Client: A lone histidine sits among the greasy and charged side chains of this site on Ribonuclease HII from Bacillales.

The target sequence is: MKISEIEARLQEITNPSDPFIQALGRDERKGAQKALEKWMRKLQKEREQLEKFREMGRFEDALRSHGCRLIAGIDEAGRGPLAGPVVAAAVILPEDFYLPGLNDSKQLSEKQREAFFARIQEETLVGVGFASAEEIDRMNIYEAAKKAMLAALGHLPAAPDHLLIDAMEIPASYPQTSIVKGDAKSISIAAASVVAKVTRDRYMQEMDEKYPGYGFAIHKGYGTKKHLEALMKLGPCPIHRKSFAPIKDRPAIRR

The starting minibinder is: MKKKIKGYIFEAYEKDGKRFLSVTDPDGNKNRIDLSDFGNPDIDLDKAFEQYVAFYVFIKLPQ

Backbone model:
């Protein structure tokens, strides 16, 4: 059998116990052994991805074993920036959802986040909520994040049976589980983290056009050196969080 | 239920006892969510459709 025919047949085999694999292990040709080694590495990588995805699904699996069907993962983005809203997302996954490599949004490249966001949007039920810089100033960042999460819940197409929330409890009537570093531990929370991050980043890109000169498209409102320098030159704009240092420490501005 | 926004066509419908939310882009590419993939939920289809449209428009149609 030609090496090219071996490679073509290996694409159709997923079981390492297949008689063809055992026979191929005995082929003395270097090209045959190279094809087998490549196939074994691919199979092992796919298996490792599946195992990692299943581990991140353990909270959802436990809840489903107790009769829950509609499990909402909840996370927020944008608690730390000096400008812009906090954005929360709530995501309900279908029962057979599979998206290998999904992890918290900060561990993903921008390209990966956008690709995963597209898959999540197409395959899941999603709700998003916002709390503005003005709302953050009025109530504080912690309460604003809870408000954004409640709004995200209210925008879900279906009422959940249970909430999985990243490191917070919210005043909702649904049963809930708070998970420390939940966006790294729960696939539902990881999906929510991606939606919240992408949604907020796009908002800040729009704000860069509306309020040019601060660098919002790059730093997304975070207190980088460039952002602080722009604050010194231009003063705060309407989306700056006036209750946050260093903004709250600025001298009062006339009209 | 059906809405057309900026060349996108959104539909919510029932077929063979299953409920669907769908969108067709201006190039004719179609995406469909089968609500049975979420178990057998007690979903208000009108509310689900409105939320599906609102999220898709907000996210996919930058202006």
């Amino acid at each position: 059998m030609k090496i090219s025919e071996i490679e073509a047949r290996l694409q159709e085999i997923t079981n390492p116990s297949d008689p063809f694999i055992q026979a191929l292990g005995r082929d003395e040709r270097k090209g045959a052994q190279k094809a087998l080694e490549k196939w074994m590495r691919k199979l092992q990588k796919e298996r490792e991805q599946l195992e990692k995805f299943r581990e991140m699904g353990r909270f959802e699996d436990a809840l489903r074993s107790h009769g829950c069907r509609l499990i909402a993962g909840i996370d927020e983005a944008g608690r730390g920036p000096l400008a812009g809203p906090v954005v929360a997302a709530a995501v309900i996954l279908p029962e057979d959802f599979y998206l290998p490599g999904l992890n918290d949004s900060k561990q993903l490249s921008e390209k990966q986040r956008e690709a995963f966001f597209a898959r999540i949007q197409e395959e899941t039920l999603v709700g998003v909520g916002f709390a503005s810089a003005e709302e953050i100033d009025r109530m504080n960042i912690y309460e604003a994040a809870k408000k954004a999460m409640l709004a995200a819940l209210g925008h879900l197409p279906a009422a959940p049976d249970h909430l999985l929330i990243d490191a917070m409890e919210i005043p909702a009537s649904y049963p809930q589980t708070s998970i420390v570093k939940g966006d790294a531990k729960s696939i539902s929370i990881a999906a929510a983290s991606v939606v919240a991050k992408v949604t907020r980043d796009r908002y800040m890109q729009e704000m860069d056009e509306k309020y040019p000169g601060y660098g919002f498209a790059i730093h997304k409102g975070y207190g980088t050196k460039k952002h602080l320098e722009a604050l010194m030159k231009l003063g705060p704009c309407p989306i700056h969080r006036k209750s946050f240092a260093p903004i709250k420490d600025r001298p009062a501005i006339r009209r | 239920m059906k809405k057309k926004i900026k060349g996108y066509i959104f539909e919510a419908y029932e077929k063979d006892g299953k409920r669907f939310l769908s969108v067709t882009d201006p190039d004719g590419n179609k995406n469909r969510i089968d609500l049975s993939d979420f178990g057998n939920p007690d979903i208000d289809l009108d509310k689900a459709f409105e939320q599906y449209v609102a999220f898709y428009v907000f996210i996919k149609l930058p202006q």

How do the two meet?

Consultant: All structures and binding verdicts here come from computation, not experiment. That histidine, the target's H155, touches the binder's helix, which also lies against target F117, Q121, V126 and V128. A binder loop meets the target's I92 to E95 stretch, and a binder strand rests on target E122. The binder has 63 residues, and every target residue I mention has a higher number. Each trial alters the parent sequence, meaning the best design so far.

Client: The first trial is F38Y. What does that phenylalanine touch?

Consultant: It reaches from the binder's loop to target I92, L93, P94, T124 and L125. The variant is predicted to bind far worse, and has no reliable placement on the target. Tyrosine adds only a hydroxyl, which suggests that this largely nonpolar pocket accommodates a polar tip poorly.

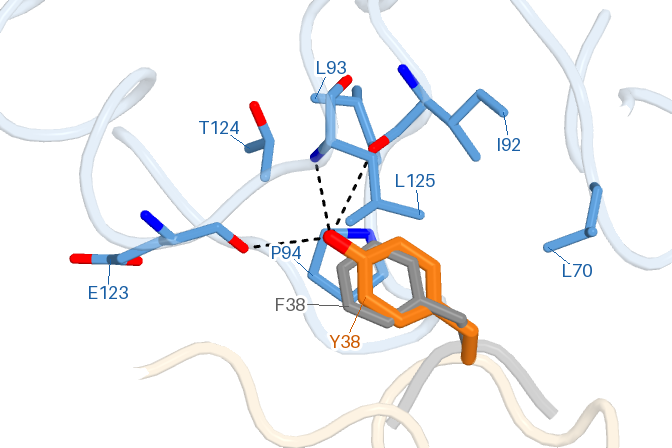
F38Y, with the old side chain gray, the new one orange, and target residues including I92, P94 and L125 blue. Dashes in these pictures mark polar contacts in a single prediction; the description keeps to bonds found in a majority of the models.

Client: What about I33H, on the binder strand that leans against target E122?

Consultant: It is far inferior by the score. No dependable complex emerges, so I can only infer that a polar ring is a poor substitute for a compact, branched hydrocarbon here.

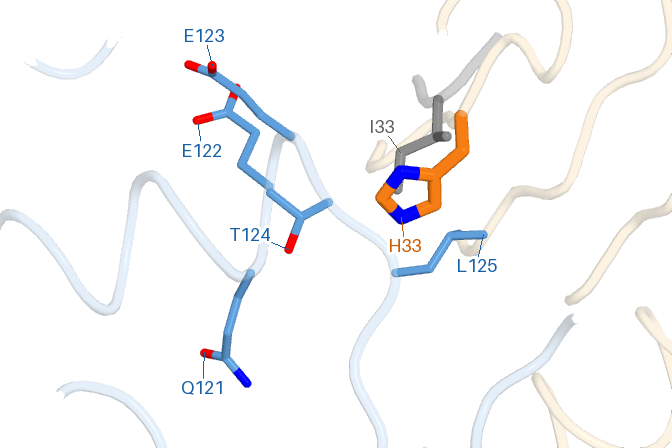
I33H beside target residues Q121 through L125.

Client: And I9T/I59V?

Consultant: Binder I9, on a strand, has no consistent target contact. I59, in the helix, touches target F117 and T199, and its backbone hydrogen-bonds to R202. The pair is level by the score, so the parent sequence stays. V59 keeps F117 and R202 but loses T199, while binder F55 loses F117. Those lost contacts appear dispensable.

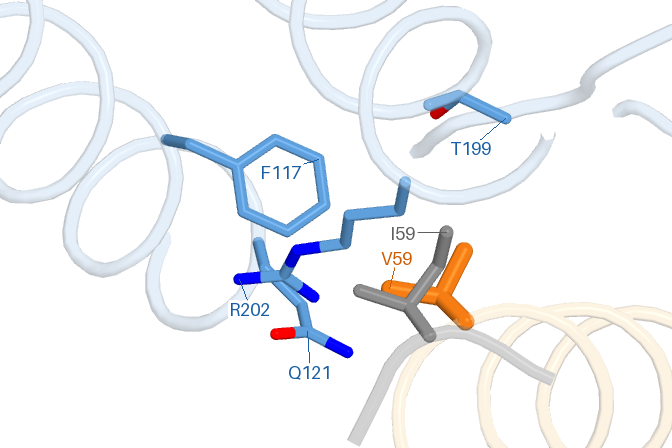
I59V with target F117, Q121, T199 and R202.

Client: How does N31R/F55L fare?

Consultant: The binder's strand residue N31 rests on target E122 and hydrogen-bonds to its backbone. F55, in the helix, covers target F117, Q121, V126, V128 and V195. This variant is predicted to bind far worse. Its position on the target is uncertain, and either replacement could be responsible.

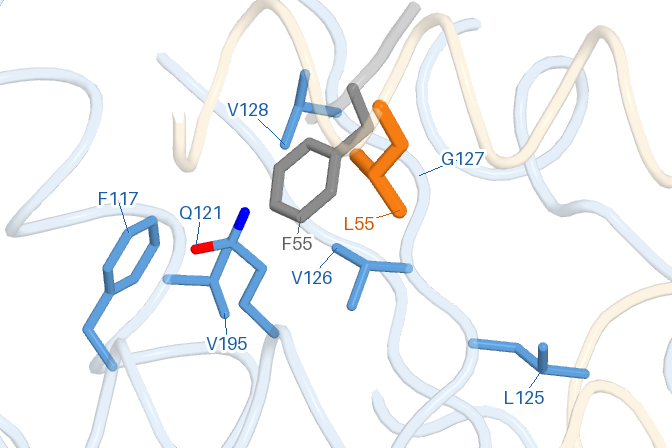
F55L, laid onto the parent sequence's pose, near target F117, V126 and V128.

Client: Q51Y/I59Q alters two helix positions. What happens?

Consultant: Q51 lies against target H155 and P157, and I59 against F117 and T199. The pair is inferior by the score, with no trustworthy arrangement to inspect. A polar glutamine may suit the F117 ring less than isoleucine does, though the bulky tyrosine could also be the cause.

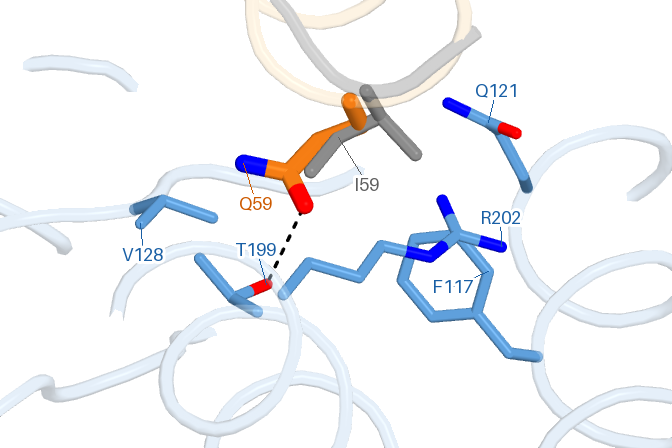
I59Q among target F117, V128, T199 and R202.

Client: What of N31K/F55D, replacing the asparagine at target E122 and the ring over V126 and V128?

Consultant: It is predicted to bind worse. The binder finds no convincing placement, and this trial alone cannot separate the effects of the two new charges.

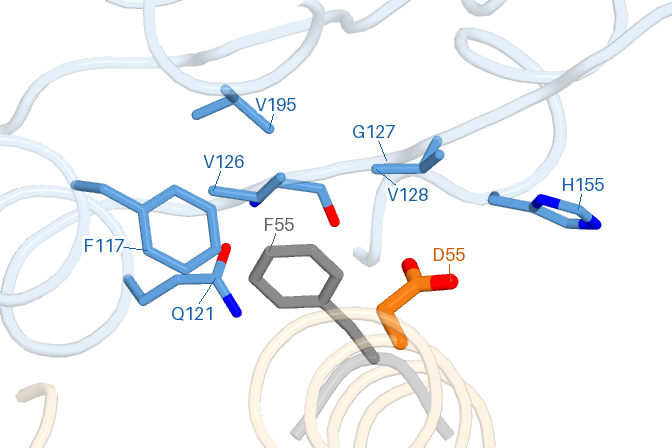
F55D near target F117, V126, V128 and H155.

Client: And F55D alone, removing the same ring while N31 stays?

Consultant: That is inferior by the score too, again without a reliable complex. Aspartate is therefore enough to cause a loss. A plausible reason is that its charge is shielded from water against the target's strand, with no positive partner to compensate.

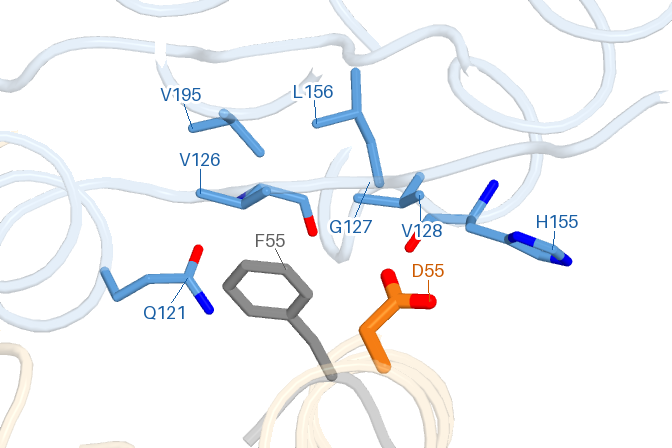
F55D with target V126, G127, V128 and H155.

Client: What does N31R/G39A do?

Consultant: N31 bonds to the backbone of target E122, and the backbone of binder loop residue G39 bonds to target E95. The variant is predicted to bind far worse, and its contacts are unresolved. Glycine permits loop shapes that alanine resists, but N31R has now appeared in two large losses, so neither can be singled out.

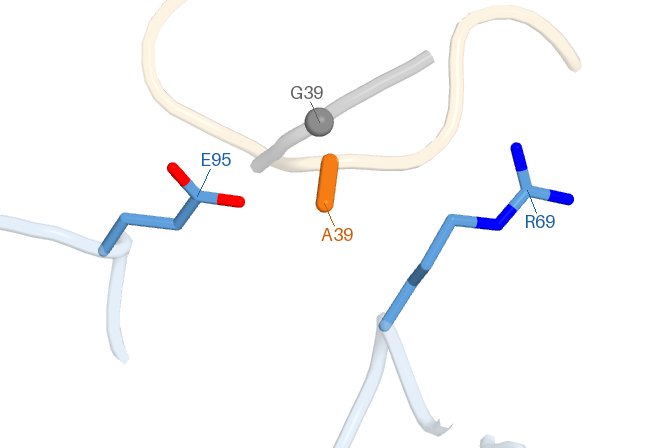
G39A beside target R69 and E95.

Client: How about F55N, at the helix position whose ring spans target F117, Q121, V126, V128 and V195?

Consultant: It is superior by the score and becomes the parent sequence. N55 hydrogen-bonds to the backbones of target V126 and H155, while binder I59 trades T199 for V128. The likely explanation is that this greasy-looking patch also offers backbone groups in need of partners. A neutral amide can both donate and accept hydrogen bonds, whereas phenylalanine and leucine side chains do neither, and charged aspartate only accepts.

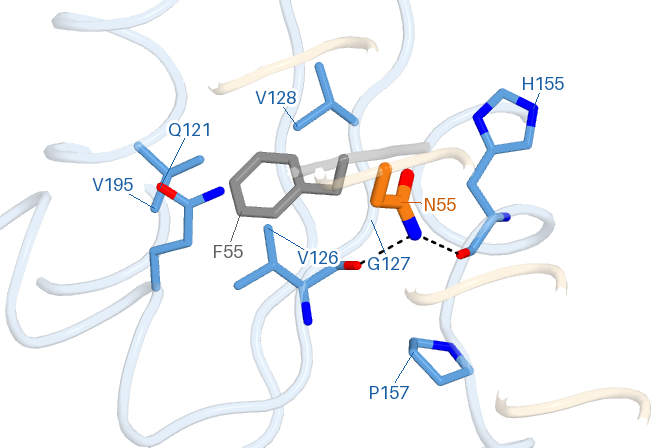
F55N with target V126, G127, V128 and H155.

Client: With N55 in place, what comes of I33L/F38Y?

Consultant: I33 now touches target E122 and L125, and F38 still occupies the pocket around I92 and P94. The pair is far inferior by the score, with no credible docking. F38Y was damaging alone and could account for this, leaving leucine's effect unknown.

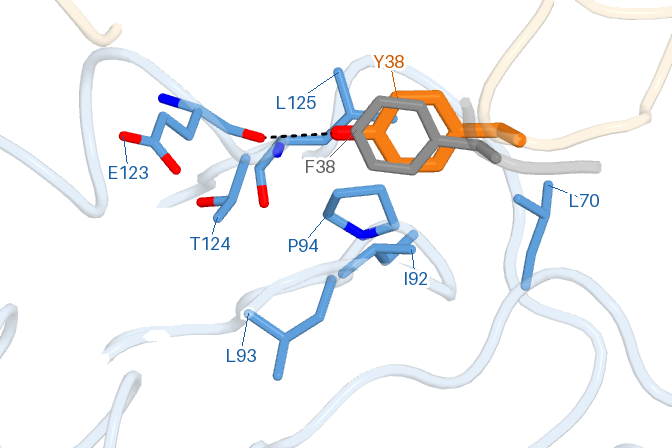
F38Y among target L70, I92, P94 and L125.

Client: And I33N/N40W?

Consultant: I33 has those same neighbours, while binder loop residue N40 makes no lasting target contact. This variant is predicted to bind far worse, and its placement is unsettled. Losing hydrocarbon beside target L125 would fit the I33H result, although the tryptophan may contribute.

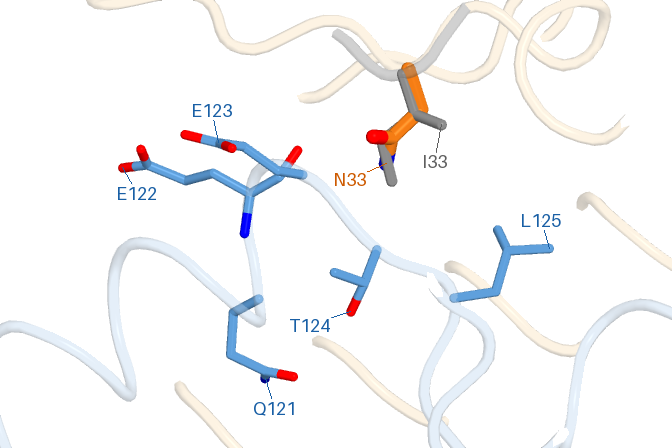
I33N near target E122, T124 and L125.

Client: What about Q51L/K60N?

Consultant: Both are in the binder's helix, where Q51 touches target H155, L156 and P157, and K60 rests on Q121. The pair is predicted to bind better, and both replacements join the parent sequence. L51 lies against H155 and P157, and N60 hydrogen-bonds to Q121 and R202. Binder N55 also gains contact with G127 and a bond to the V128 backbone. Leucine probably suits the two rings, and asparagine may suit positive R202 better than lysine does, but their shares cannot be separated.

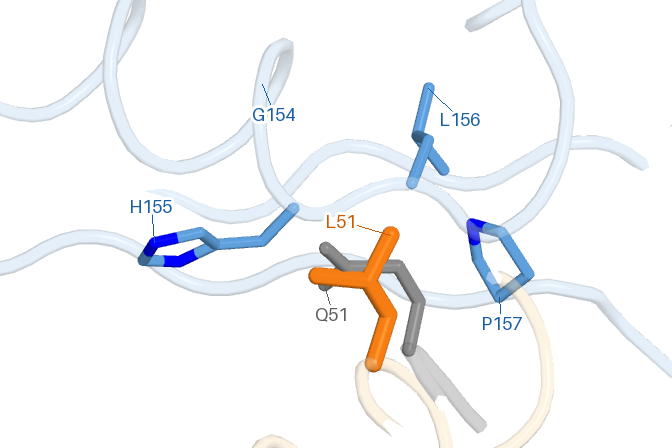
Q51L beside target G154, H155, L156 and P157.

Client: How does G39K compare?

Consultant: In this parent sequence, the glycine's backbone hydrogen-bonds to target R69. The replacement is inferior by the score. K39 only grazes R69 and E95, although binder N40 gains contact with L70. The loop may need glycine's flexibility, or lysine may be unwelcome near the arginine.

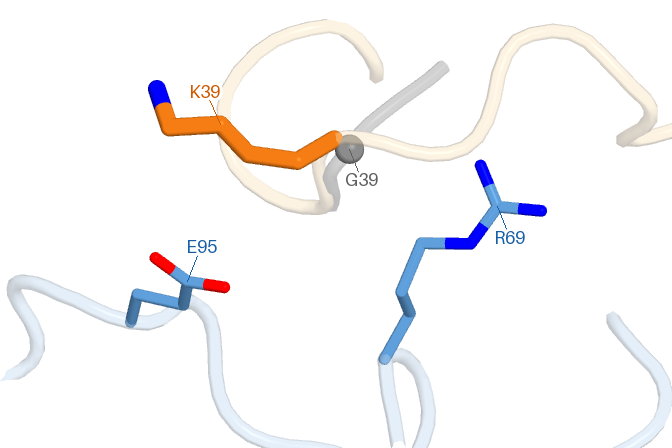
G39K with target R69 and E95.

Client: What happens with D37K/F58V?

Consultant: Binder loop residue D37 pairs backbone to backbone with target E95, and helix residue F58 touches V128, F130 and T199. The variant is superior by the score, so both replacements carry forward. K37 keeps the backbone bond and lies against target D96, forming a salt bridge. V58 retains V128 and F130 but gives up T199. Reversing a negative charge beside an acidic loop plausibly helps, but no trial isolates it from the smaller valine.

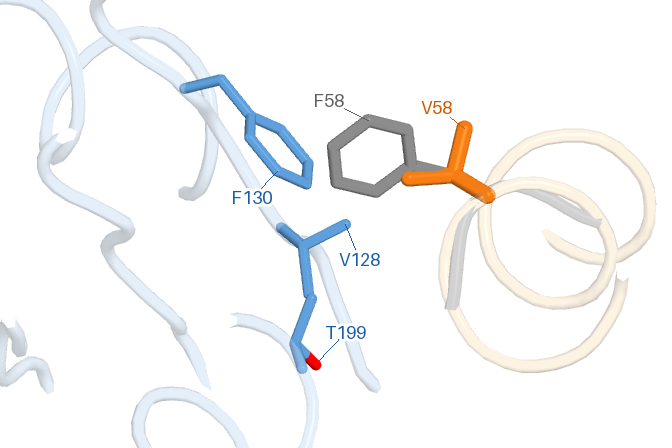
F58V beside target V128, F130 and T199.

Client: And I33K, where the isoleucine now only brushes target Q121, E122, T124 and L125?

Consultant: It is predicted to bind far worse. Yet K33 touches T124 and hydrogen-bonds to the backbones of Q121, E122 and T124. Elsewhere, binder G39 gains a bond to R69, and K37 loses its packing against D96. These contacts do not explain so large a loss. Perhaps stripping water from lysine costs more than the bonds repay, or isoleucine supports the binder's own fold.

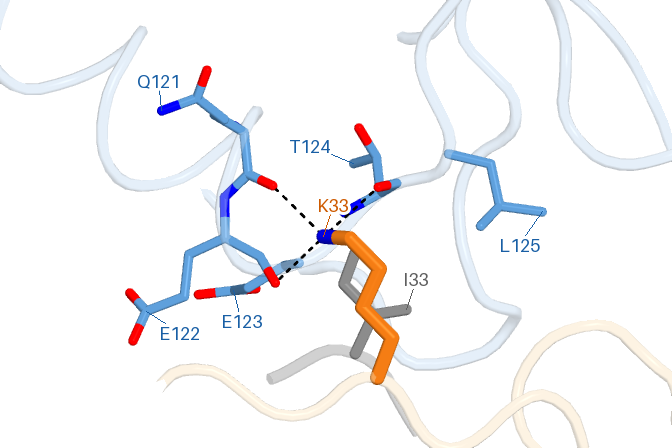
I33K with target Q121, E122, T124 and L125.

Client: What does F38Y/N60V give?

Consultant: F38 sits in its pocket by target I92 and L125, and N60 bonds to Q121 and R202. The pair is far inferior by the score. Y38 reaches L70, loses T124 and bonds to the E123 and L125 backbones, while V60 merely touches Q121. Binder N31 gains a bond to the E122 backbone, and binder Q63 loses its bond to E206. Losing the N60 bonds may matter, but every variant containing Y38 fares badly, even when its hydroxyl appears to find partners.

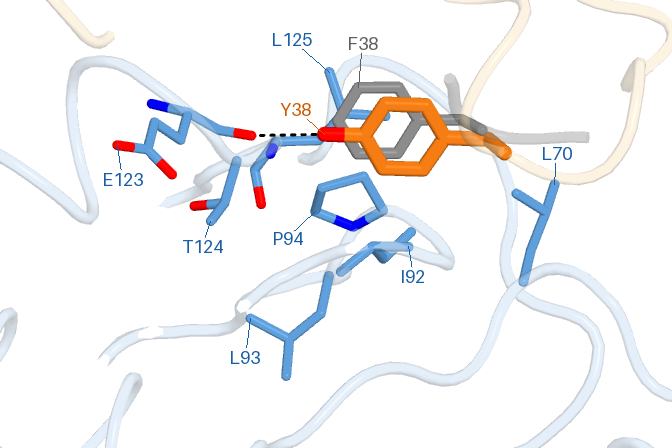
F38Y with target L70, I92, E123 and L125.

Client: How about A48R, where the binder's helix meets target P157?

Consultant: It is predicted to bind far worse. R48 still touches P157, but binder K37 loses its backbone bond to E95. My inference is that a long, charged side chain in this close approach shifts the binder enough to disturb its loop.

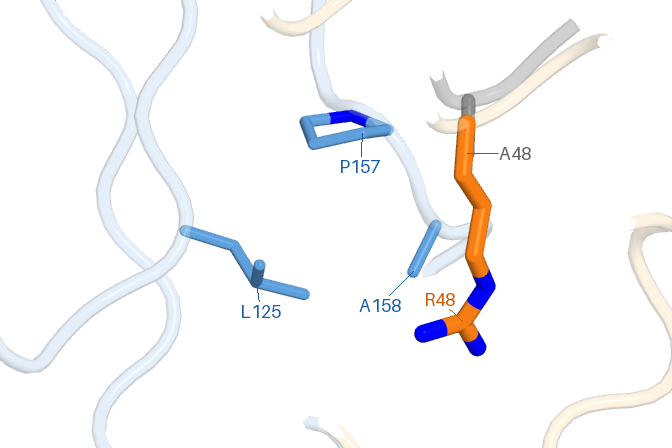
A48R near target L125, P157 and A158.

Client: And L51S, replacing the leucine against target H155 and P157?

Consultant: It is predicted to bind about equally well, and the parent sequence keeps leucine. S51 touches only P157. Binder N31 gains a bond to the E122 backbone and N40 meets L70, while Q63 loses its bond to E206. Leucine's bulk thus seems optional, which hints that K60N mattered more in their shared trial.

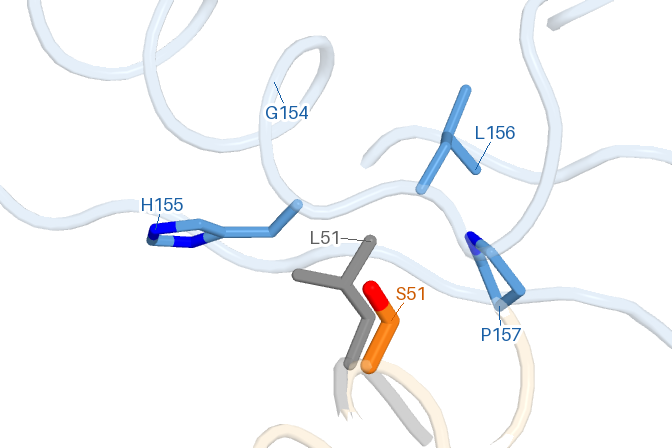
L51S beside target G154, H155, L156 and P157.

Client: Which design stands highest overall?

Consultant: The one carrying D37K/Q51L/F55N/F58V/K60N, which is predicted to bind far better than the start.

Its sequence is: MKKKIKGYIFEAYEKDGKRFLSVTDPDGNKNRIDLSKFGNPDIDLDKAFELYVANYVVINLPQ

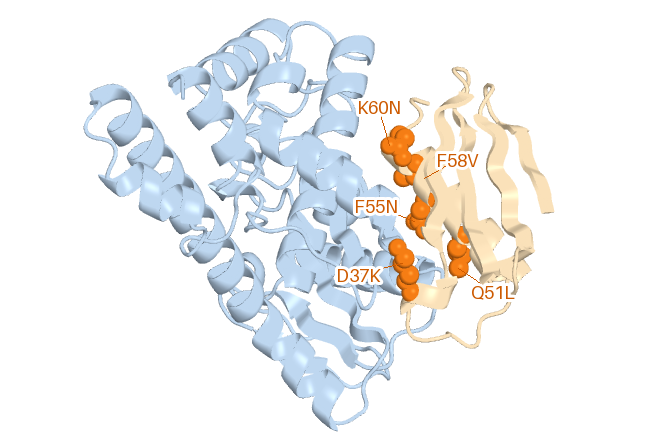
The whole final complex, with the target pale blue, the binder pale orange and side chains that differ from the start as orange spheres.

Client: So what does this target want from a binder?

Consultant: Along the binder's helix, the predictions favor neutral amides set among modest nonpolar side chains. N55 is the clearest case, improving the score on its own and, in the final design, bonding to the backbones of target V126, V128 and H155. N60 links target Q121 and R202, and V58 meets V128 and F130, though each arrives with another replacement. Position 59 appears to take isoleucine or valine against target F117, position 51 accepts leucine or serine, and position 48 favors small alanine against P157.

In the binder's loop, they favor phenylalanine at 38 for the pocket around target I92, P94 and L125, glycine at 39, and probably lysine at 37 facing D96. On the strand, they favor keeping I33 despite its light contact.

They disfavor tyrosine at 38, polar or charged residues at 33, lysine at 39, arginine at 48 and aspartate at 55. Extra hydrogen bonds alone are a poor guide: they accompany a predicted gain at 55, but large predicted losses at 33 and 38.